Side-chain substitutions in a nanobody against a DUF4313 protein

The target was a DUF4313 domain-containing protein from Ruminococcus gnavus, possibly one domain of a longer chain. Its site consisted mainly of strands and loops, mixing aromatic and aliphatic side chains with polar and acidic ones.

Target sequence: MTNRRILDYNWEYGTEKIMIHVGKYESGGLYIGMLCEIDGNLEFFSDLTKNIPGYELAYNEAYITYDFRKSNLAFIERYKLGVLKPAYARSGFCTYPMVAFDLKRLAELDPEGTKQFAQQVGIELG

Starting nanobody sequence: EVQLVESGGGVVQPGGSLRLSCVASRIDIVLYRAAWYRQTPGNQRDWLATILGISRTDYADSVKGRFTVSRDNAKNTVYLQMNSLRPEDTALYYCRDETLDYWGQGTLVTVSS

In silico complex, binder last:
């Protein structure tokens, strides 16, 4: 049984029931993705973050993927996942906004994934 | 200390079959995009196949119809079934988590005539 909370993700195709999951890129940065459930199985729905090499980030900072960027930022704001920063990354033809995520809030939504991330980067979730 | 460990490489005759395995540790690989690549000396790694979710798959034209990517959730394992092997399939084969960018060490496949 997963301890992930089910959330509403609104985008141009309607509303989807999703769960966030927290991971760590090989490069060390924070990964956040979204899963859905199809026929009792967890399925990849979409990435929320994007790994862009060449930028230094704090442990809780990540760039937001270009695909469905408006929907992703609205989702982040709605569920109070973090704060949009006045920093951007550029890769190819796209620019990617940065969000400083609230790891305690992430732990409410994906307790196990966030705990593993915190352990891997050496921080305490107080 | 996420690890992806490939196995199942070896020497086979042309027209033969081989099944590669990629066992993941400290990551639930089935929640991410997993892929297979191969590399010959002096060349870049070439993408072969991707599996996303339970059964969403995509293949490079060079292997379509001959190679099949699959997974076993209970074993945290991704597979590459290779059929109708040719000498030009000789390479070092890598498993990759395309979402988080973890790579395995590779397993060598040699197709000798």
């Amino acid at each position: 049984m997963t301890n992930r909370r089910i959330l509403d993700y609104n985008w141009e195709y309607g509303t989807e029931k999703i769960m966030i999951h927290v991971g760590k890129y090989e490069s060390g940065g924070l990964y956040i993705g979204m899963l859905c459930e199809i026929d009792g199985n967890l399925e990849f729905f979409s990435d929320l973050t994007k790994n862009i090499p060449g930028y230094e980030l704090a442990y809780n900072e990540a760039y937001i993927t270009y695909d469905f960027r408006k929907s992703n930022l609205a989702f982040i704001e709605r569920y109070k996942l973090g704060v949009l920063k006045p920093a951007y990354a550029r890769s190819g033809f796209c620019t990617y906004p940065m969000v400083a995520f609230d790891l305690k809030r992430l732990a409410e939504l994906d307790p196990e994934g966030t705990k593993q991330f915190a352990q891997q980067v050496g921080i305490e979730l107080g | 200390e996420v690890q992806l460990v490939e196995s199942g490489g070896g020497v086979v005759q042309p027209g033969g079959s081989l099944r590669l395995s990629c066992v993941a540790s400290r990551i639930d690989i089935v929640l991410y995009r997993a892929a297979w690549y191969r590399q010959t000396p002096g060349n870049q790694r070439d993408w072969l196949a991707t599996i996303l979710g339970i059964s969403r798959t995509d293949y490079a034209d060079s292997v379509k119809g001959r190679f099949t990517v699959s997974r076993d959730n209970a074993k945290n394992t991704v597979y590459l079934q290779m059929n109708s092997l040719r000498p030009e399939d000789t390479a070092l084969y890598y498993c990759r988590d395309e979402t988080l960018d973890y790579w395995g060490q590779g397993t060598l496949v040699t197709v000798s005539s």

All structures and outcomes described here were computed, not measured. A script chose the substitutions, applying each set to the best design so far, called the parent sequence. Numbering runs sequentially along each chain, without an antibody scheme. Substituted residues belong to the nanobody, and the partners they touch belong to the target.

Design 1 changed tyrosine 32 to glutamate, arginine 33 to threonine, leucine 52 to asparagine and arginine 56 to lysine. Tyr32 had touched the target's His21 and Tyr31, Leu52 had met Phe44, and the arginines had formed salt bridges with Asp47 and Glu43, respectively. The result was a large predicted loss. No reliable pose emerged, perhaps because two hydrophobic contacts and a positive charge disappeared together.

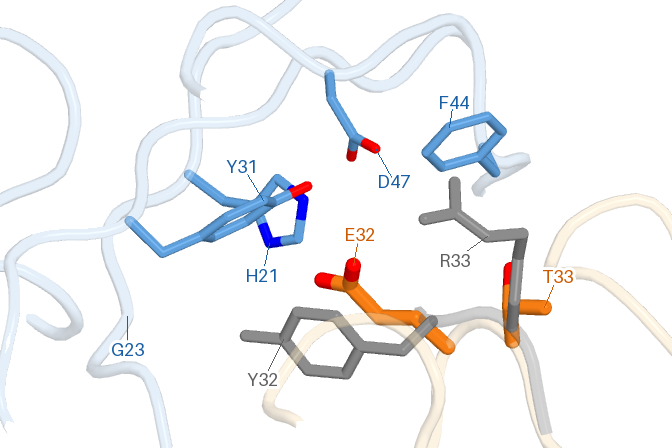
Tyrosine 32 to glutamate and arginine 33 to threonine, overlaid on the parent pose near target His21, Tyr31 and Asp47, with old side chains gray, new ones orange and target residues blue. Here and below, any dashes link polar atoms that lie close in one sampled model; some don't hold up in repeat predictions, and the text doesn't count them.

Design 2 changed leucine 52 to methionine, glycine 53 to lysine and tyrosine 102 to arginine. Leu52 had rested on Phe44, Gly53 had grazed Glu43, and Tyr102 had lain against Tyr25 and Glu26 while hydrogen-bonding to the Lys24 backbone. A large predicted loss followed. The complex could not be placed confidently, so nearby acidic groups evidently did not guarantee a home for added positive charges.

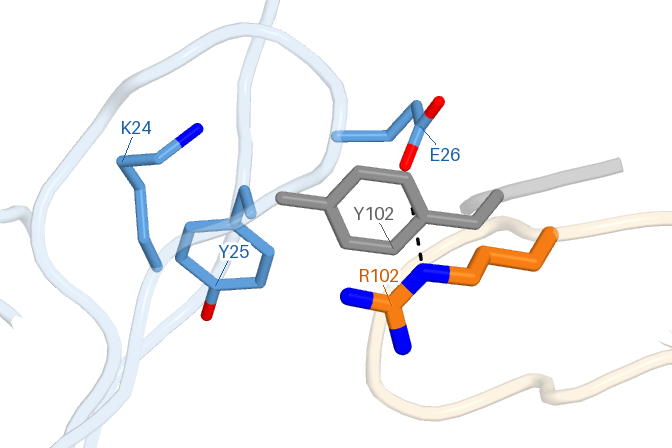
Tyrosine 102 to arginine beside target Lys24, Tyr25 and Glu26.

Design 3 changed glycine 53 to asparagine, isoleucine 54 to histidine, leucine 100 to tryptophan and tyrosine 102 to lysine. Gly53 had lain near Glu43, Ile54 on Asn41, and Leu100 and Tyr102 around Tyr25 and Glu26. The predicted loss was large. The nanobody adopted a different pose, with His54 against Trp11 and Phe45 and no stable contact from Trp100 or Lys102, suggesting that the third binding loop, CDR3, had lost its hold.

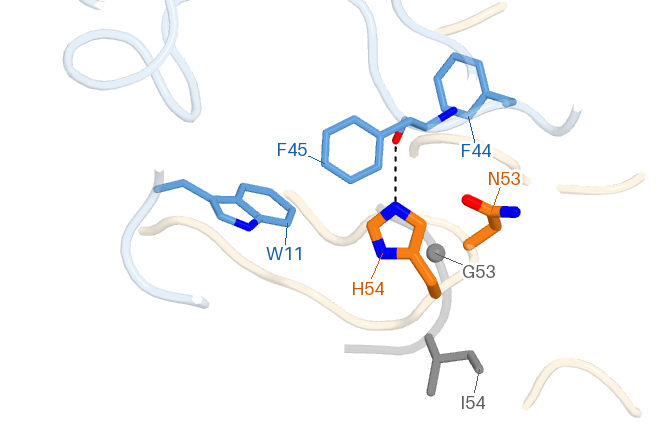
Isoleucine 54 to histidine and glycine 53 to asparagine near target Trp11, Phe44 and Phe45, with the parent overlaid on the new pose.

Design 4 changed leucine 31 and leucine 100 to phenylalanine, and tyrosine 102 to lysine. Leu31 had touched Leu35 and Leu42, Leu100 had paired with the Glu26 backbone, and Tyr102 had met Tyr25. This brought a large predicted loss. Phe31 kept both leucine contacts and Lys102 formed a salt bridge with Glu26, but the pose shifted. Losing the Glu26 backbone bond and Arg33's bridge to Asp47 may have outweighed the new contacts.

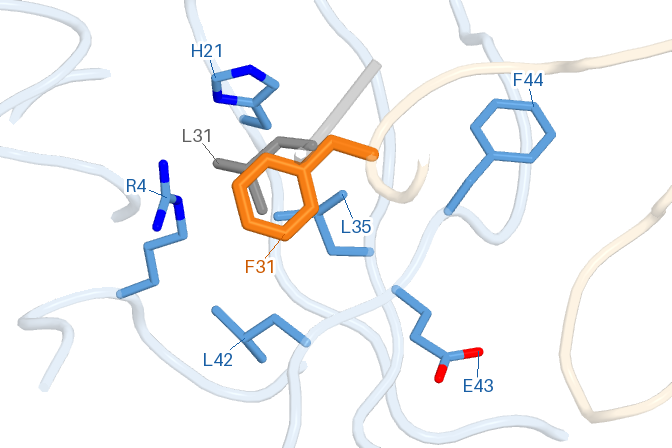
Leucine 31 to phenylalanine among target His21, Leu35 and Leu42.

Design 5 changed leucine 31 to asparagine, arginine 33 to serine and leucine 52 to glutamate. These residues had engaged Leu35 and Leu42, Asp47, and Phe44, respectively. The outcome was a large predicted loss, without a dependable pose. Polar groups probably suited the hydrophobic partners poorly, and serine could not form a salt bridge.

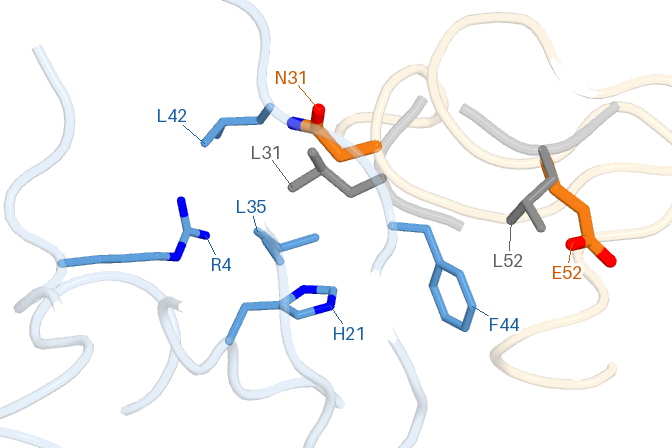
Leucine 31 to asparagine and leucine 52 to glutamate, overlaid on the parent pose near target Leu35, Leu42 and Phe44.

Design 6 changed glycine 53 to serine, leucine 100 to isoleucine and tyrosine 102 to asparagine. Gly53 had brushed Glu43, Leu100 had touched the target's Tyr25 and Tyr31, and Tyr102 had spanned Lys24 to Glu26. It produced a large predicted loss. Ile100 retained the Glu26 backbone bond but left the target's Tyr31, and Asn102 only skimmed Glu26. Thinner CDR3 packing was a plausible cause, despite new contacts elsewhere.

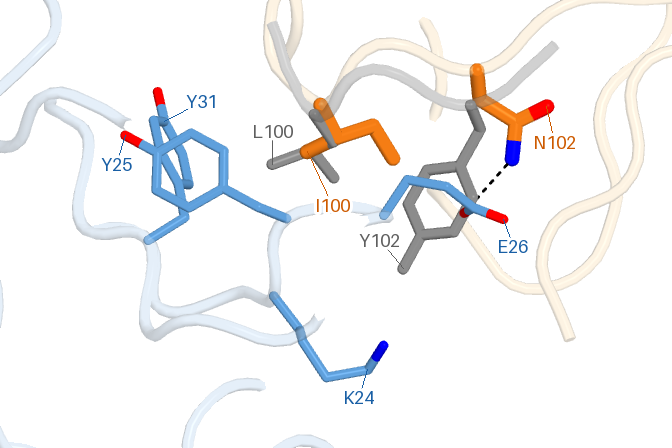
Leucine 100 to isoleucine and tyrosine 102 to asparagine near target Tyr25, Glu26 and Tyr31.

Design 7 changed leucine 31 to tyrosine, leucine 52 to isoleucine and isoleucine 54 to serine. The old side chains had rested on Leu35 and Leu42, Phe44, and Asn41, respectively. A clear predicted gain made this the parent sequence. The nanobody's Tyr31 added His21 to its partners, Ile52 stayed on Phe44, and Ser54 hydrogen-bonded to Glu43. Elsewhere, Val30 paired with the Phe44 backbone and Asp101 bonded to Asn51. Broader packing and a small hydrogen-bond donor beside an acid may both have helped, though neither was tested alone.

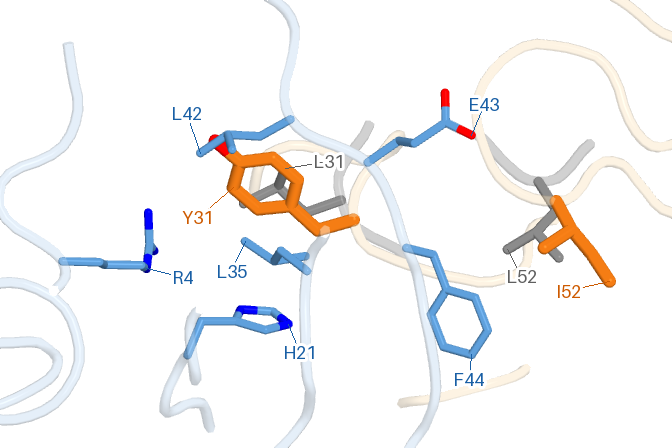
Leucine 31 to tyrosine and leucine 52 to isoleucine near target His21, Leu35, Leu42 and Phe44.

Design 8 changed arginine 26 to lysine, leucine 100 to phenylalanine and aspartate 101 to tyrosine. Arg26 had no lasting contact, Leu100 had touched the target's Tyr25 and Tyr31, and Asp101 had bonded to Asn51. A large predicted loss resulted. Both new rings found packing partners, but the Asn51 hydrogen bond and Val30's backbone pairing vanished. The extra bulk may have disturbed the seating of the first loop, CDR1.

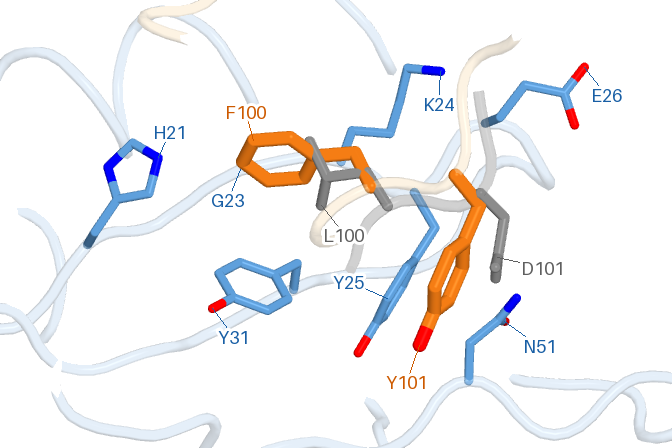
Leucine 100 to phenylalanine and aspartate 101 to tyrosine near target His21, Tyr25, Tyr31 and Asn51.

Design 9 changed tyrosine 32 to leucine and serine 54 to tryptophan. Tyr32 had touched the target's His21 and Tyr31, and Ser54 had bonded to Glu43. The pair gave a large predicted loss. Leu32 reached only His21, while Trp54 lay against Asn41 and Glu43 without serine's side-chain bond. Val30's backbone pairing also disappeared, suggesting that added surface was a poor trade for hydrogen bonds.

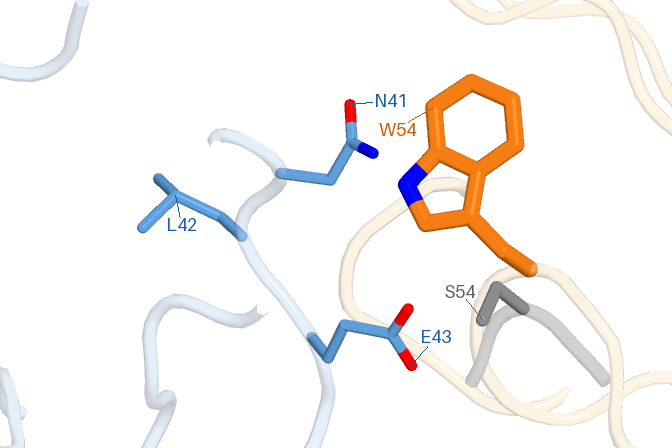
Serine 54 to tryptophan beside target Asn41, Leu42 and Glu43.

Design 10 changed tyrosine 31 to asparagine, tyrosine 32 to lysine, serine 54 to aspartate and leucine 100 to asparagine. The tyrosines had flanked His21, Ser54 had bonded to Glu43, and Leu100 had met Tyr25. The predicted loss was large, and no credible pose remained. Stripping three packing side chains while placing an acid beside Glu43 probably contributed.

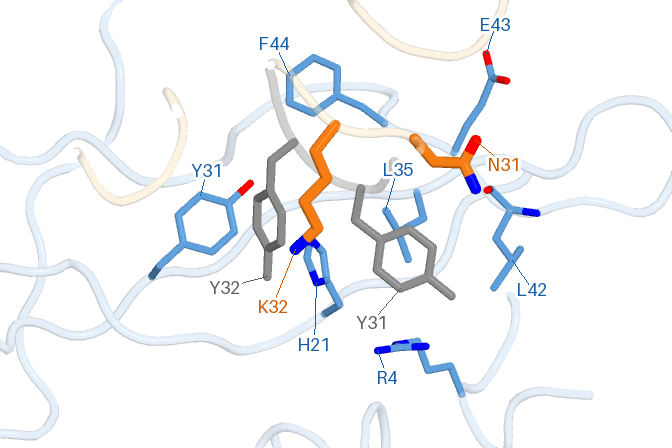
Tyrosine 31 to asparagine and tyrosine 32 to lysine, overlaid on the parent pose near target His21, Leu35 and Leu42.

Design 11 changed tyrosine 31 to arginine, tyrosine 32 to threonine and threonine 99 to isoleucine. Position 31 had covered His21, Leu35 and Leu42, while the other two had touched the target's Tyr31. There was a large predicted loss. In a shifted pose, Ile99 added a Phe44 contact, but Thr32 made no stable contact and Arg31 approached the target's Arg4. Charge repulsion may have compounded the lost aromatic packing.

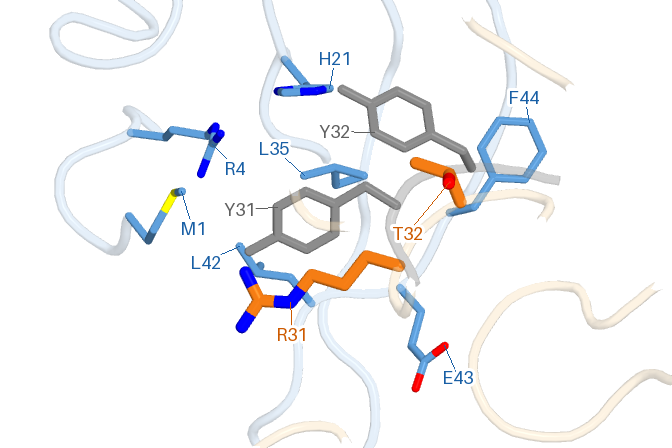
Tyrosine 31 to arginine and tyrosine 32 to threonine near target Arg4, His21 and Leu42.

Design 12 changed tyrosine 31 to arginine, glycine 53 to leucine and serine 54 to threonine. The tyrosine had covered His21, Leu35 and Leu42, Gly53 had grazed Glu43 and Phe44, and Ser54 had bonded to Glu43. A large predicted loss left the pose unresolved. Arginine may again have suited the hydrophobic patch poorly, although the other substitutions could share responsibility.

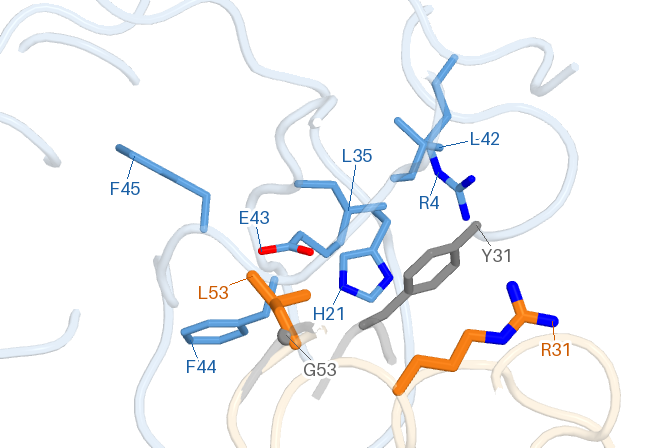
Tyrosine 31 to arginine and glycine 53 to leucine, overlaid on the parent pose near target Arg4, Leu42, Glu43 and Phe44.

Design 13 changed arginine 33 to lysine and aspartate 101 to glutamate. Arg33 had touched Phe44 and bridged to Asp47, and Asp101 had bonded to Asn51. These substitutions yielded a clear predicted gain and were carried forward. Glu101 kept the hydrogen bond and also packed against Asn51, plausibly through its greater reach. Lys33 stayed on Phe44 but lacked the salt bridge, so the contacts explained the gain only partly.

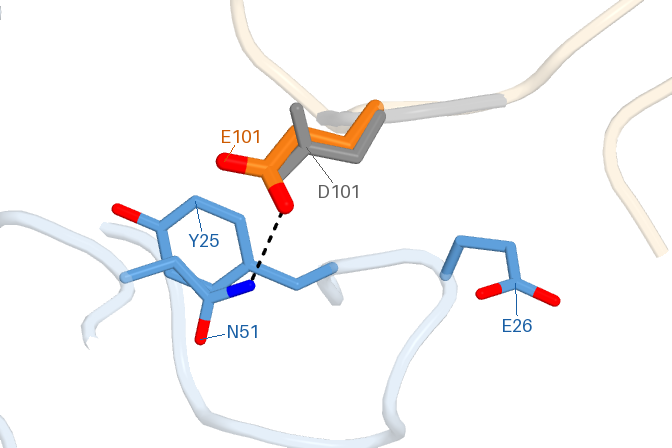
Aspartate 101 to glutamate near target Tyr25, Glu26 and Asn51.

Design 14 changed tyrosine 31 to tryptophan, threonine 99 to methionine and glutamate 101 to asparagine. Their partners had been the His21 and leucine patch, the target's Tyr31, and Asn51, respectively. The predicted loss was large. With no trustworthy pose, crowding at 31 or 99 and shortened reach at 101 remained only possibilities.

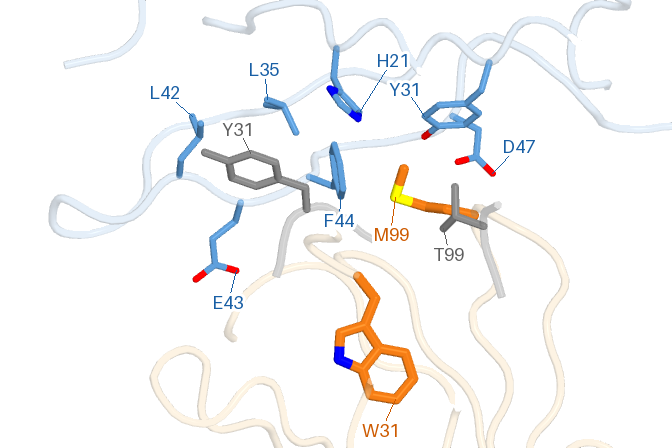
Threonine 99 to methionine and tyrosine 31 to tryptophan near target His21, Tyr31, Leu35 and Phe44.

Design 15 changed valine 30 to serine, tyrosine 32 to histidine, glycine 53 to asparagine and glutamate 98 to aspartate. Val30 had paired with the Phe44 backbone, Tyr32 had touched the target's His21 and Tyr31, Gly53 had grazed Glu43 and Phe44, and Glu98 had no lasting contact. The set gave a clear predicted gain and became the parent sequence. Ser30 kept the pairing and added a bond to the Leu42 backbone, while His32 bonded to His21. Asn53 touched Ile38 and Glu43 and bonded to the Phe44 backbone. Asp98 remained unengaged, and Lys33 now bridged to Asp47. Together, the compact polar groups probably satisfied exposed backbone along the target strand.

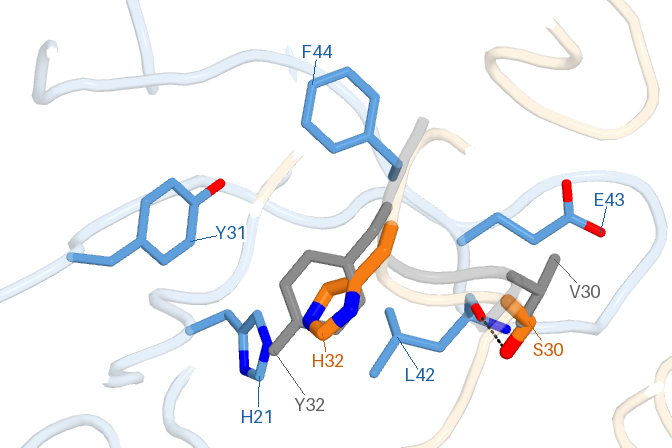
Valine 30 to serine and tyrosine 32 to histidine near target His21, Leu42 and Phe44.

Design 16 changed leucine 100 to arginine and glutamate 101 to glutamine. Leu100 had touched the target's Tyr31 and paired with Glu26, while Glu101 had met Tyr25 and Asn51. The predicted loss was clear but not large. Those contacts survived, and Arg100 added others with Gly23 and Lys24. They did not explain the loss, though the cost of partly burying arginine might have contributed.

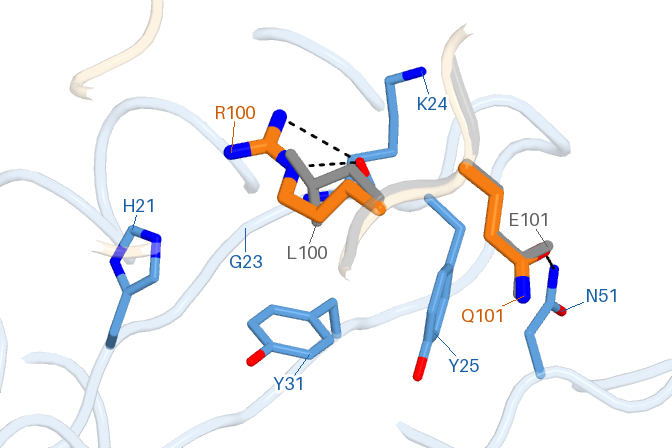
Leucine 100 to arginine and glutamate 101 to glutamine near target Lys24, Tyr25, Tyr31 and Asn51.

Design 17 changed threonine 99 to histidine and glutamate 101 to leucine. Thr99 had rested on the target's Tyr31, and Glu101 had touched Tyr25 and bonded to Asn51. A large predicted loss followed. Leu101 kept the packing without the bond. His99 reached Phe44 and Asp47, possibly displacing other nanobody residues, since Lys33 lost its salt bridge and both Ser30 and Ile52 lost contacts with Phe44.

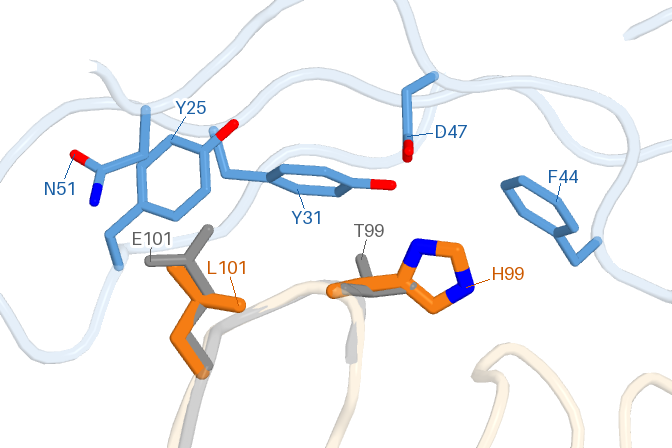
Threonine 99 to histidine and glutamate 101 to leucine near target Tyr31, Phe44, Asp47 and Asn51.

Design 18 changed tyrosine 31 to histidine, asparagine 53 to serine, leucine 100 to tyrosine and glutamate 101 to isoleucine. Their partners had included Leu35, Phe44, Glu26 and Asn51, respectively. This caused a large predicted loss, with no convincing pose. Contacts in all three loops were probably weakened at once.

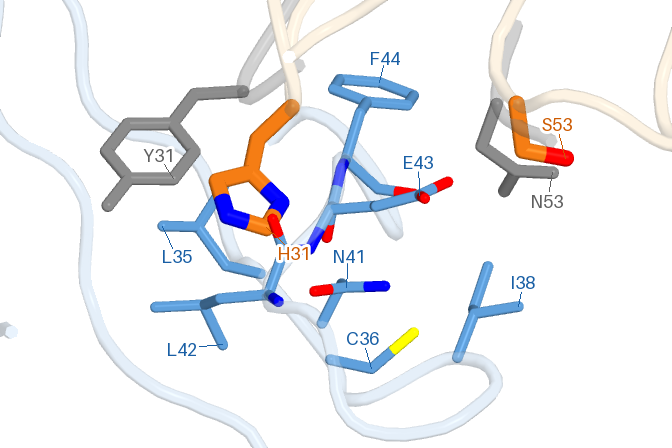
Tyrosine 31 to histidine and asparagine 53 to serine, overlaid on the parent pose near target Leu35, Ile38, Leu42 and Phe44.

Design 19 changed asparagine 53 to tryptophan, threonine 99 to tyrosine and tyrosine 102 to lysine. Asn53 had bonded to the Phe44 backbone, Thr99 had touched the target's Tyr31, and Tyr102 had lain on Tyr25 and Glu26. The predicted loss was large and the pose uncertain. Two bulky rings may have crowded the interface while another was removed from it.

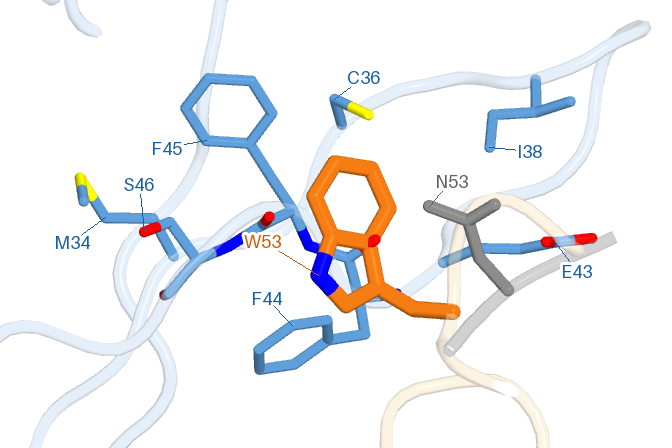
Asparagine 53 to tryptophan, overlaid on the parent pose near target Ile38, Glu43 and Phe44.

Design 15 was the best overall, combining its substitutions with those of designs 7 and 13 for a large predicted gain over the start and a confidently modelled interface.

Final nanobody sequence: EVQLVESGGGVVQPGGSLRLSCVASRIDISYHKAAWYRQTPGNQRDWLATIINSSRTDYADSVKGRFTVSRDNAKNTVYLQMNSLRPEDTALYYCRDDTLEYWGQGTLVTVSS

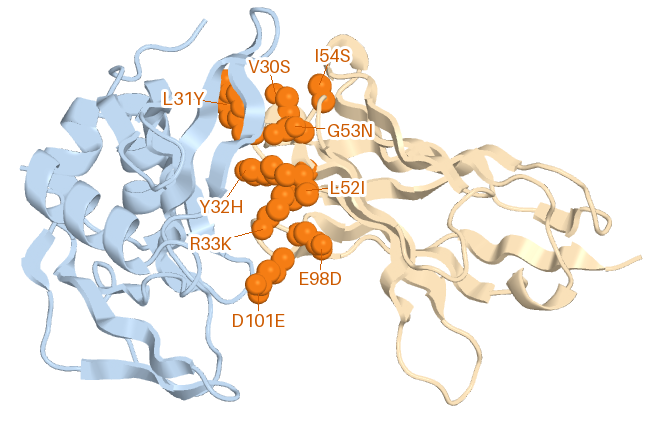
The final complex, with the target pale blue, the nanobody pale orange and side chains differing from the start as orange spheres.

The predictions favored compact hydrogen-bonding residues along the target strand from Leu42 to Phe44: serine at nanobody positions 30 and 54, and asparagine at 53. Beside them, they favored tyrosine at 31 over His21, Leu35 and Leu42, histidine at 32 bonding to His21, and a branched hydrophobic residue at 52 on Phe44. Lysine at 33 and the framework's Arg71 answered the charges of Asp47 and Glu43. In CDR3, the preferred arrangement was threonine at 99 and leucine at 100 on the target's Tyr31, backbone pairing with Glu26, glutamate at 101 reaching Asn51, and tyrosine at 102 on Tyr25.

The predictions disfavored designs with a positive charge at 31 near Arg4, bulky side chains at 53, 54 or 99, rings at 100, or replacement of Tyr102. Because substitutions always came in groups, these preferences were inferred from combinations. Across them, extra contacts tended to accompany a predicted gain when the existing backbone hydrogen bonds to the target strands survived.